# Editing a minibinder against Setaria thioredoxin-like protein Clot

The target was the thioredoxin-like protein Clot from Setaria.

Target sequence: MTVLKVDATLADFSAHFDRLIASPAAASDGKLKLLLFLADREPGSSLTWCPDCNVAEPVIYERLEALQGRDAVLLRAYVGDKPTWRDPAHPWREDPKFGIKGVPTLIRWENGGAAARLGDEEAHLKDKVDALLGVGGN

Starting minibinder sequence: MSKEELLEYIARHWARKLRRKRRREGLSEEEVFAEMEKEAENFPDPERFRELFKRFWREGGDDDQ

Predicted starting complex, target first:
């Protein structure tokens, strides 16, 4: 199985989302579609400014690597630095398609919408990640 | 970052987090370790996580929160 990982910022997220997730071609290609909203990486570091993101990422990637039977697209959406994210008018907080309340947020995208989501308190929980990926069913 | 370095980060983070929770909620050390045991199963190497957590907990878990 193959996981295509694509990183996006506020500036290019819409283009990546349309191409990889929402377009008619993407919607019908049979691939698992995942959105992962994360805090930006600190300069010169593999760690984000958000400890919860740093805890959740290795769990999510391990469970995704263990997944069998489907190719996947993972769109990692970086919300910006801490001041940018703390702005209540942040575009992804206001966008009704996503309505992101915290980071990390993991979404399975299906049938034109968020079919499942795990917020910042749940995205590190192995059993919940597996359920979102479809290992244990819905 | 290596898998070991990430696990060290996670274990240190949880040690700090549970020490704050202990102060806030009045948890016994037994209750803290029970919660740690449950969380360990989420991570790729639970036995190593438990070892690291105990080390950082003994070091005071850095009561900087």
């Amino acid at each position: 199985m193959t996981v295509l990982k694509v990183d996006a910022t506020l500036a290019d997220f819409s283009a990546h989302f349309d191409r990889l997730i929402a377009s008619p071609a993407a919607a019908s290609d049979g691939k698992l579609k995942l959105l992962l909203f994360l805090a930006d990486r600190e300069p010169g570091s593999s760690l984000t400014w958000c400890p919860d993101c740093n805890v959740a990422e290795p769990v999510i990637y391990e469970r995704l690597e263990a997944l069998q039977g489907r190719d996947a697209v993972l769109l990692r959406a970086y919300v910006g630095d801490k001041p940018t994210w703390r702005d209540p008018a942040h575009p992804w907080r206001e966008d009704p398609k996503f309505g992101i309340k915290g980071v990390p947020t993991l979404i399975r995208w299906e049938n034109g919408g968020a079919a499942a989501r795990l917020g910042d308190e749940e995205a590190h929980l192995k059993d919940k990640v597996d359920a979102l990926l479809g290992v244990g069913g819905n | 970052m290596s898998k070991e370095e990430l696990l060290e980060y996670i274990a240190r983070h949880w040690a700090r987090k549970l020490r704050r929770k202990r102060r806030r909620e009045g948890l016994s050390e037994e209750e803290v370790f029970a919660e740690m045991e449950k969380e360990a199963e989420n991570f790729p190497d639970p036995e190593r996580f438990r070892e690291l957590f105990k080390r950082f907990w003994r070091e005071g878990g850095d009561d900087d929160q």

All structures and binding outcomes described here were computed, and none was measured in an experiment.

1. The first round applied M1L, I10Q and H13L to the starting design, and the predicted grip on the target loosened greatly. The binder's Met1 had rested against target Leu47, while in its first helix Ile10 met target Val55 and His13 met target Pro51 and Val55. The variant could not be placed reliably on the target. A polar glutamine may have suited the valine poorly, although any of the edits could have contributed. The starting design remained the running best.

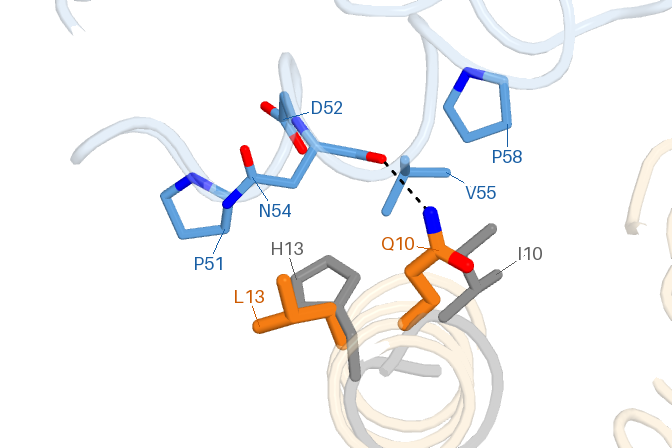
H13L and I10Q are shown near target Pro51, Val55 and Pro58, with old side chains in gray, new ones in orange and target residues in blue. In every panel, a dashed line is a polar contact in that particular model; the text follows the consensus of the predictions, so the two can differ.

2. With I10T and N42D, affinity in silico declined sharply relative to the running best. Asn42, in the binder's second helix, had lain against target Leu125 and hydrogen-bonded to the backbone of target Lys126. Aspartate lacks the amide's hydrogen-bond donor, and threonine offers target Val55 less nonpolar surface than isoleucine. Either change could explain why no dependable complex emerged, and both were discarded.

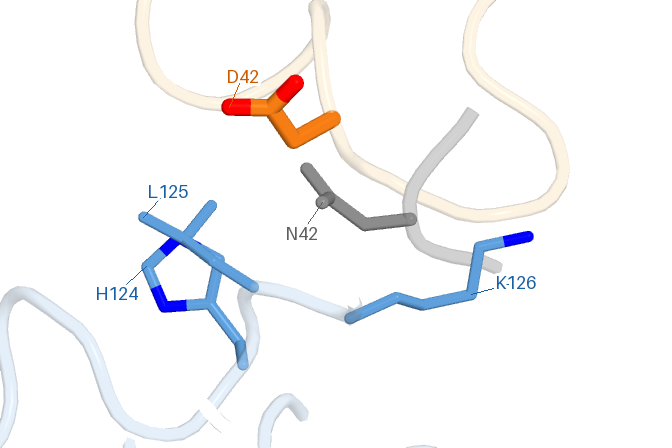
N42D is shown beside target His124, Leu125 and Lys126.

3. The E37D and E39R variant's predicted affinity was much lower than that of the running best. Both edits lay in the binder's second helix, where Glu37 had made no lasting target contact and Glu39 had hydrogen-bonded to target His124. Reversing the charge at position 39 was therefore the likelier cause, but the variant's placement was too uncertain to confirm this. Neither edit was kept.

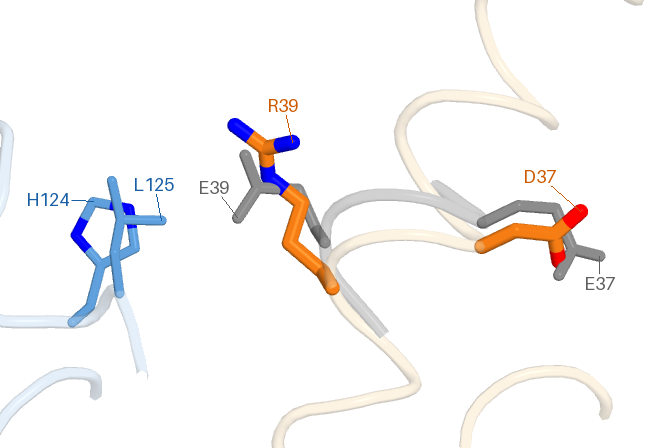
E39R and E37D are shown with target His124 and Leu125.

4. The binder was next modified through M1N and P44F, and its computed affinity held roughly steady. Asn1 gave up the contact that Met1 had made with target Leu47. In the binder loop after the second helix, Pro44 had touched target Glu62, whereas Phe44 lay against target Pro58. These loop positions may have been tolerant, or a gain may have offset a loss. The starting design was retained.

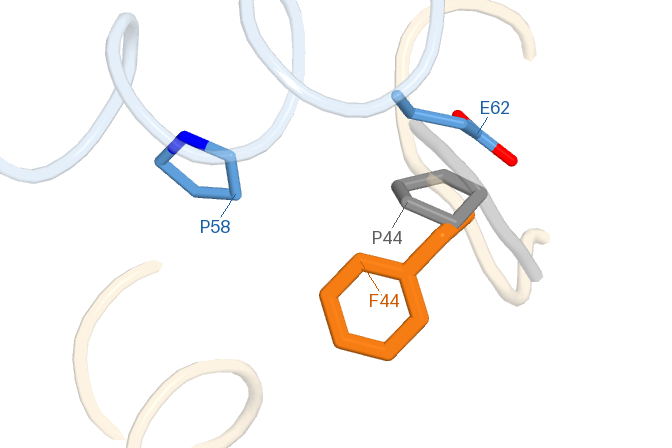
P44F is shown with target Pro58 and Glu62.

5. Together, L6F, Y9M and N42Q were predicted to impair binding severely. The binder's Leu6 had only grazed target Leu47, but its Tyr9 had packed against target Leu47 and Asn54 and hydrogen-bonded to the latter. Methionine has neither the ring nor the hydroxyl, and the longer glutamine may have misplaced the amide that reached the backbone of target Lys126. With no credible bound arrangement, these remained inferences, and the edits were dropped.

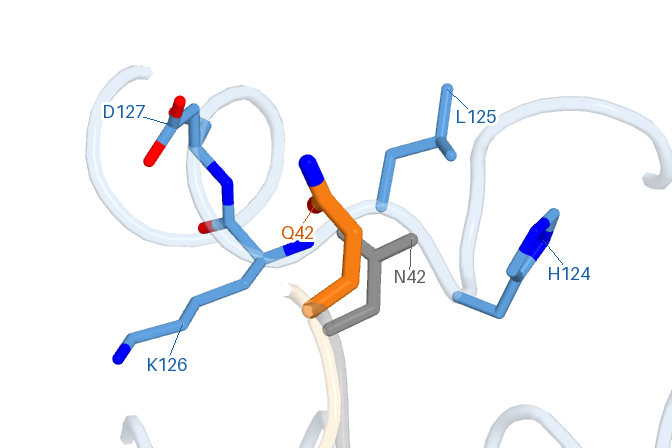
N42Q is overlaid on the earlier design's pose, near target His124, Leu125, Lys126 and Asp127.

6. The modelled grip of the I10G, E41A and F43H variant loosened markedly. The binder's Ile10 and its loop residue Phe43 had shared target Val55, with Phe43 also covering target Val59, while its Glu41 had scarcely reached target Lys126. The variant found no convincing position. Glycine removes the side chain and tends to destabilize helices, and histidine is more polar than phenylalanine, so the two valines plausibly lost their nonpolar cover. The starting design stayed in place.

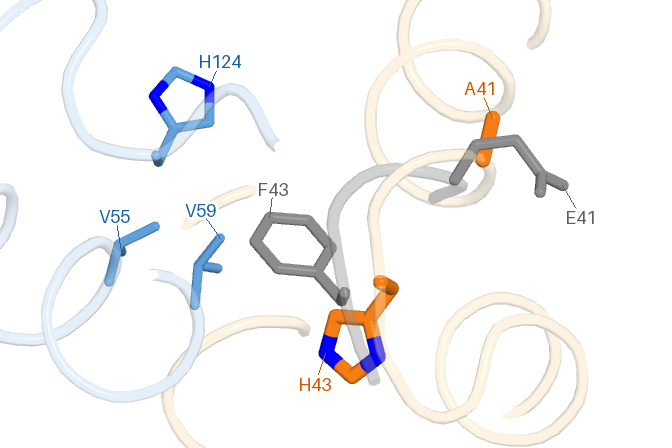
F43H and E41A are overlaid on the earlier design's pose, with target Val55, Val59 and His124.

7. With L6M and F43Y, affinity in silico improved over the running best. Where Leu6 had brushed target Leu47, the flexible Met6 settled against target Pro58. Tyr43 kept the contact with target Val59, though it no longer packed against target Val55. The gain may have come from methionine's reach or from adding a hydroxyl while preserving the aromatic ring. Both edits were carried forward in the new running best.

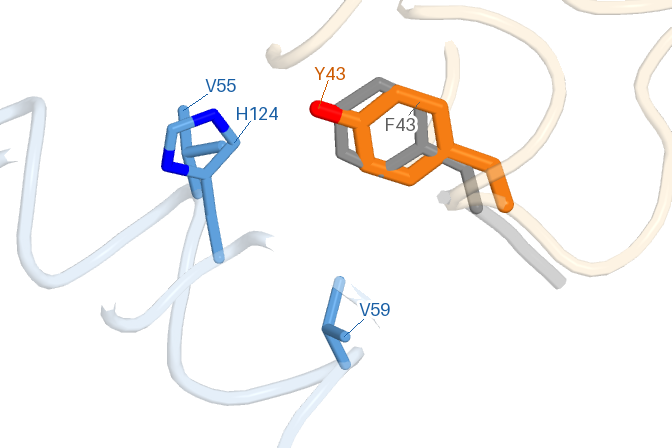
F43Y is shown with target Val55, Val59 and His124.

8. Adding M1Q and L18F gave a predicted affinity higher than that of the running best. Gln1 only skimmed target Ser46 and Leu47, and the binder's Met6 shifted from target Pro58 to Leu47, the residue Met1 had covered. Position 18, in the first helix, made no persistent target contact as either leucine or phenylalanine. The contacts did not clearly explain the gain. This variant became the running best.

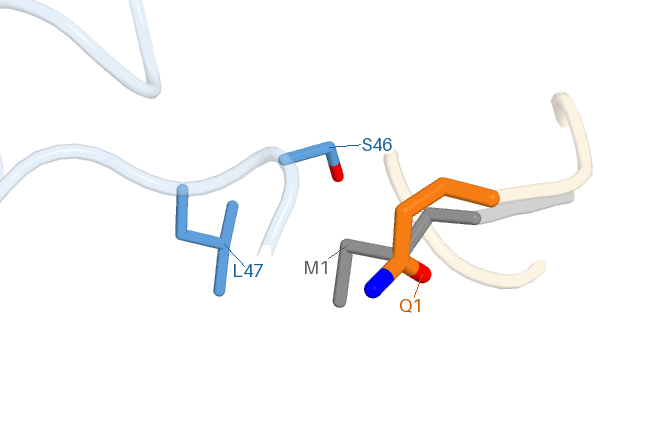
M1Q is shown beside target Ser46 and Leu47.

9. The binder was then altered through E39K and Y43H, and its computed affinity fell steeply. The edits replaced the glutamate that bonded to target His124 and the tyrosine that covered target Val59, and no trustworthy complex resulted. A positive charge at position 39 echoed round 3, and histidine at position 43 echoed round 6, so both were suspect. Neither was retained.

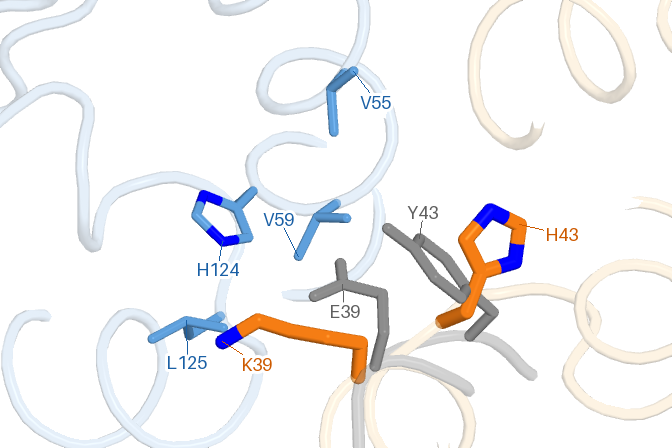
Y43H and E39K are shown with target Val55, Val59, His124 and Leu125.

10. K17E, N42R and Y43Q were predicted to weaken binding greatly. Lys17, in the binder's first helix, had formed a salt bridge with target Asp52, which glutamate would tend to repel. The binder's Asn42 had fitted against target Leu125 and Lys126, bonding to the latter's backbone, and its Tyr43 had met target Val59. Arginine's bulk and the loss of the ring may have added to the damage, but the new contacts could not be established. The running best was unchanged.

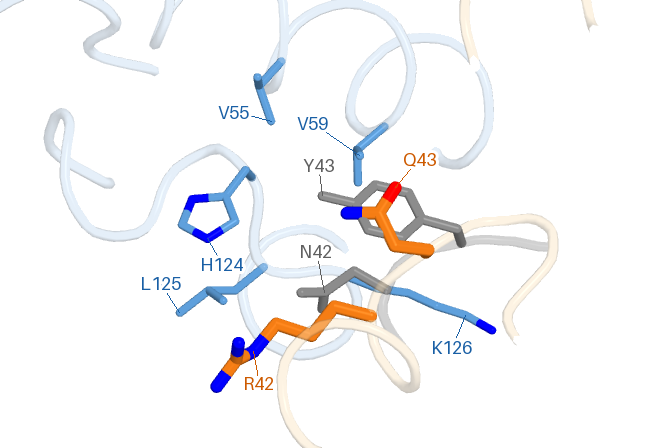
N42R and Y43Q are overlaid on the earlier design's pose, near target Val55, Val59, Leu125 and Lys126.

11. The H13Y and Y43R variant's predicted grip loosened greatly. Tyr13 preserved histidine's packing against target Pro51 and Val55 and added a hydrogen bond to target Asp52. Arg43, however, made only glancing contact with target Val55, Pro58 and Val59. The binder also lost the salt bridge from its Lys17 to target Asp52 and the hydrogen bond from its Glu39 to target His124. A charged side chain facing a nonpolar patch seemed the likeliest fault, and the pair was set aside.

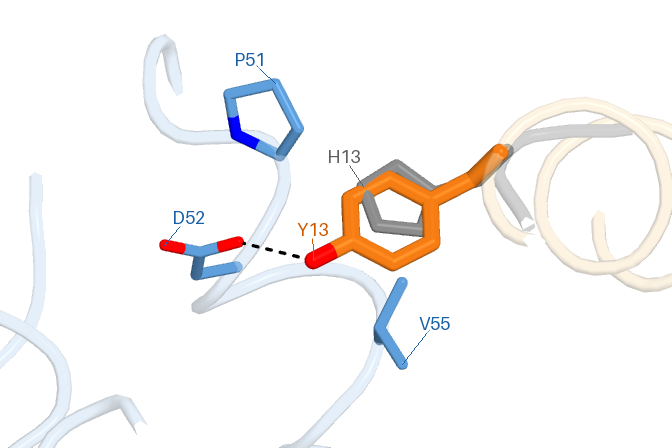
H13Y is shown with target Pro51, Asp52 and Val55.

12. With M6F and W14Y, affinity in silico dropped far below that of the running best. In the binder's first helix, Met6 had contacted target Leu47, and Trp14 had spanned target Val55 and His124. The variant had no well-defined bound position. A rigid phenylalanine may have fitted poorly where methionine could bend, or tyrosine may have been too small to replace the indole ring. Both edits were rejected.

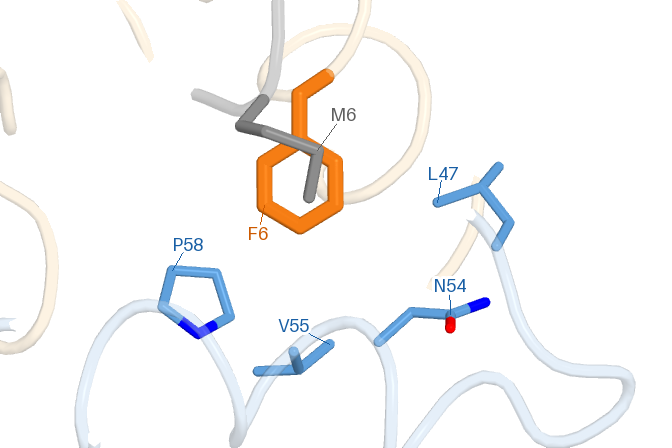
M6F is shown with target Leu47, Asn54, Val55 and Pro58.

13. The Y9R, H13I and E39L variant's expected affinity was much lower than that of the running best. The edits removed the binder ring that met target Leu47 and Asn54, the ring that met target Pro51 and Val55, and the carboxylate near target His124. As in round 5, replacing Tyr9 accompanied a large loss, but without a reliable model of the complex its share could not be judged. None was carried forward.

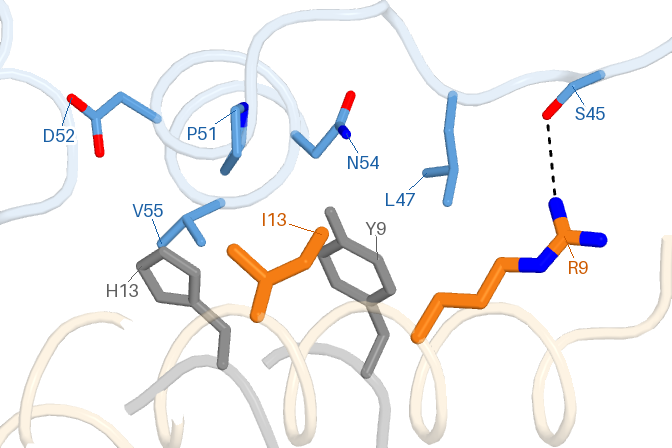
Y9R and H13I are shown with target Leu47, Pro51, Asp52, Asn54 and Val55.

14. When the binder was changed through Y9V, E41W and P44A, its modelled affinity fell heavily. Its Glu41 had only brushed target Lys126, and its Pro44, which lay against target Glu62, had been replaced without net harm in round 4. Suspicion thus fell on Val9, probably too short to span target Leu47 and Asn54 and unable to form a side-chain hydrogen bond. The variant's placement was unresolved, however, and the bulky Trp41 could also have interfered. The running best stood.

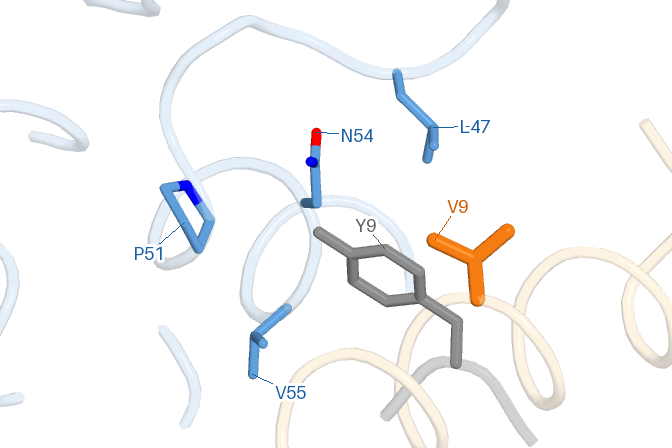
Y9V is shown with target Leu47, Pro51, Asn54 and Val55.

15. M6F and H13L were computed to impair binding severely. The binder's Met6 had covered target Leu47 and its His13 had covered target Pro51 and Val55, but their replacements could not be located with confidence. Phenylalanine at position 6 had also accompanied losses in rounds 5 and 12, and an aliphatic residue at position 13 in rounds 1 and 13. The repetition suggested that both were unfavorable, although neither was tested alone. The edits were discarded.

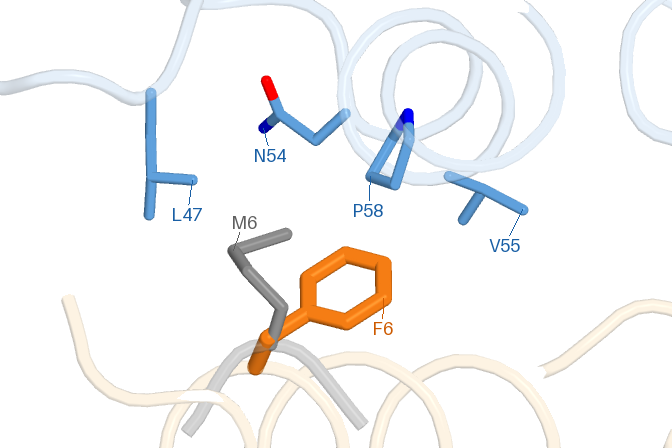
M6F is shown near target Leu47, Asn54, Val55 and Pro58.

16. The predicted grip of the H13Y, E39I and P44K variant tightened. Tyr13 lay across target Pro51, Asp52 and Val55 and hydrogen-bonded to Asp52, which lost its salt bridge to the binder's Lys17. Ile39 gave up the hydrogen bond to target His124 and only grazed that residue and Leu125, while Lys44 scarcely reached target Glu62. Elsewhere in the binder, Gln1 gained packing against target Leu47, Tyr9 reached target Val55, and Tyr43 hydrogen-bonded to that valine's backbone. The comparison with round 11 suggested that Tyr13 was useful when Tyr43 was preserved, although its effect was not isolated. All three edits were kept.

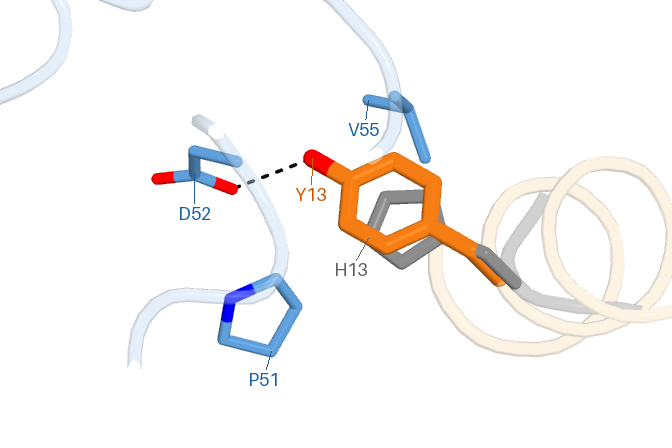
H13Y is shown beside target Pro51, Asp52 and Val55.

The design from round 16 was the best overall, with predicted binding far better than that of the start. It carried M1Q, L6M, H13Y, L18F, E39I, F43Y and P44K, and its interface was modelled with confidence.

Final sequence: QSKEEMLEYIARYWARKFRRKRRREGLSEEEVFAEMEKIAENYKDPERFRELFKRFWREGGDDDQ

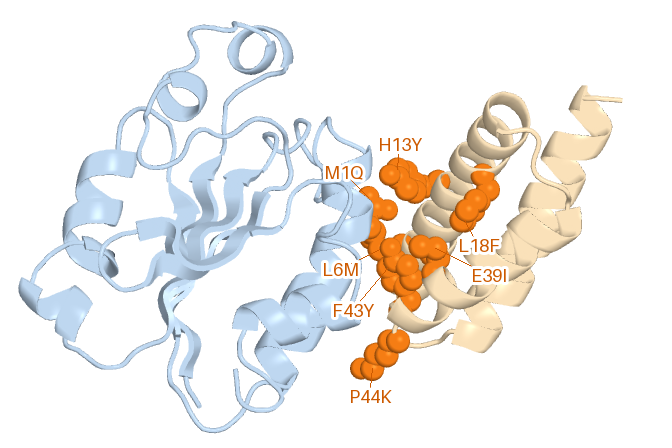
The final complex is shown with the target in pale blue, the binder in pale orange and the side chains that differ from the start as orange spheres.

For this target, the predictions favored a first helix that covered target Leu47, Pro51 and Val55 with nonpolar surface while bonding to their polar neighbors. On the binder, this meant a flexible methionine at position 6, isoleucine at 10, and tyrosines at 9 and 13, which hydrogen-bonded to target Asn54 and Asp52 respectively. They also favored keeping the binder's Trp14 against target His124 and its short amide Asn42 against target Leu125 and the Lys126 backbone. Binder position 43 did best with a six-membered aromatic ring over target Val59, and tyrosine there could also bond to the backbone of target Val55. Binder positions 1 and 44 accepted varied side chains, and the hydrogen bond from position 39 was dispensable in the final combination.

The predictions disfavored designs with phenylalanine at binder position 6, nonaromatic residues at 9 or 13, small or polar residues at 10, replacements for Trp14 or Asn42, a positive charge at 39, or histidine, glutamine or arginine at 43. Because every round combined edits, each of these preferences remained an inference from groups of changes.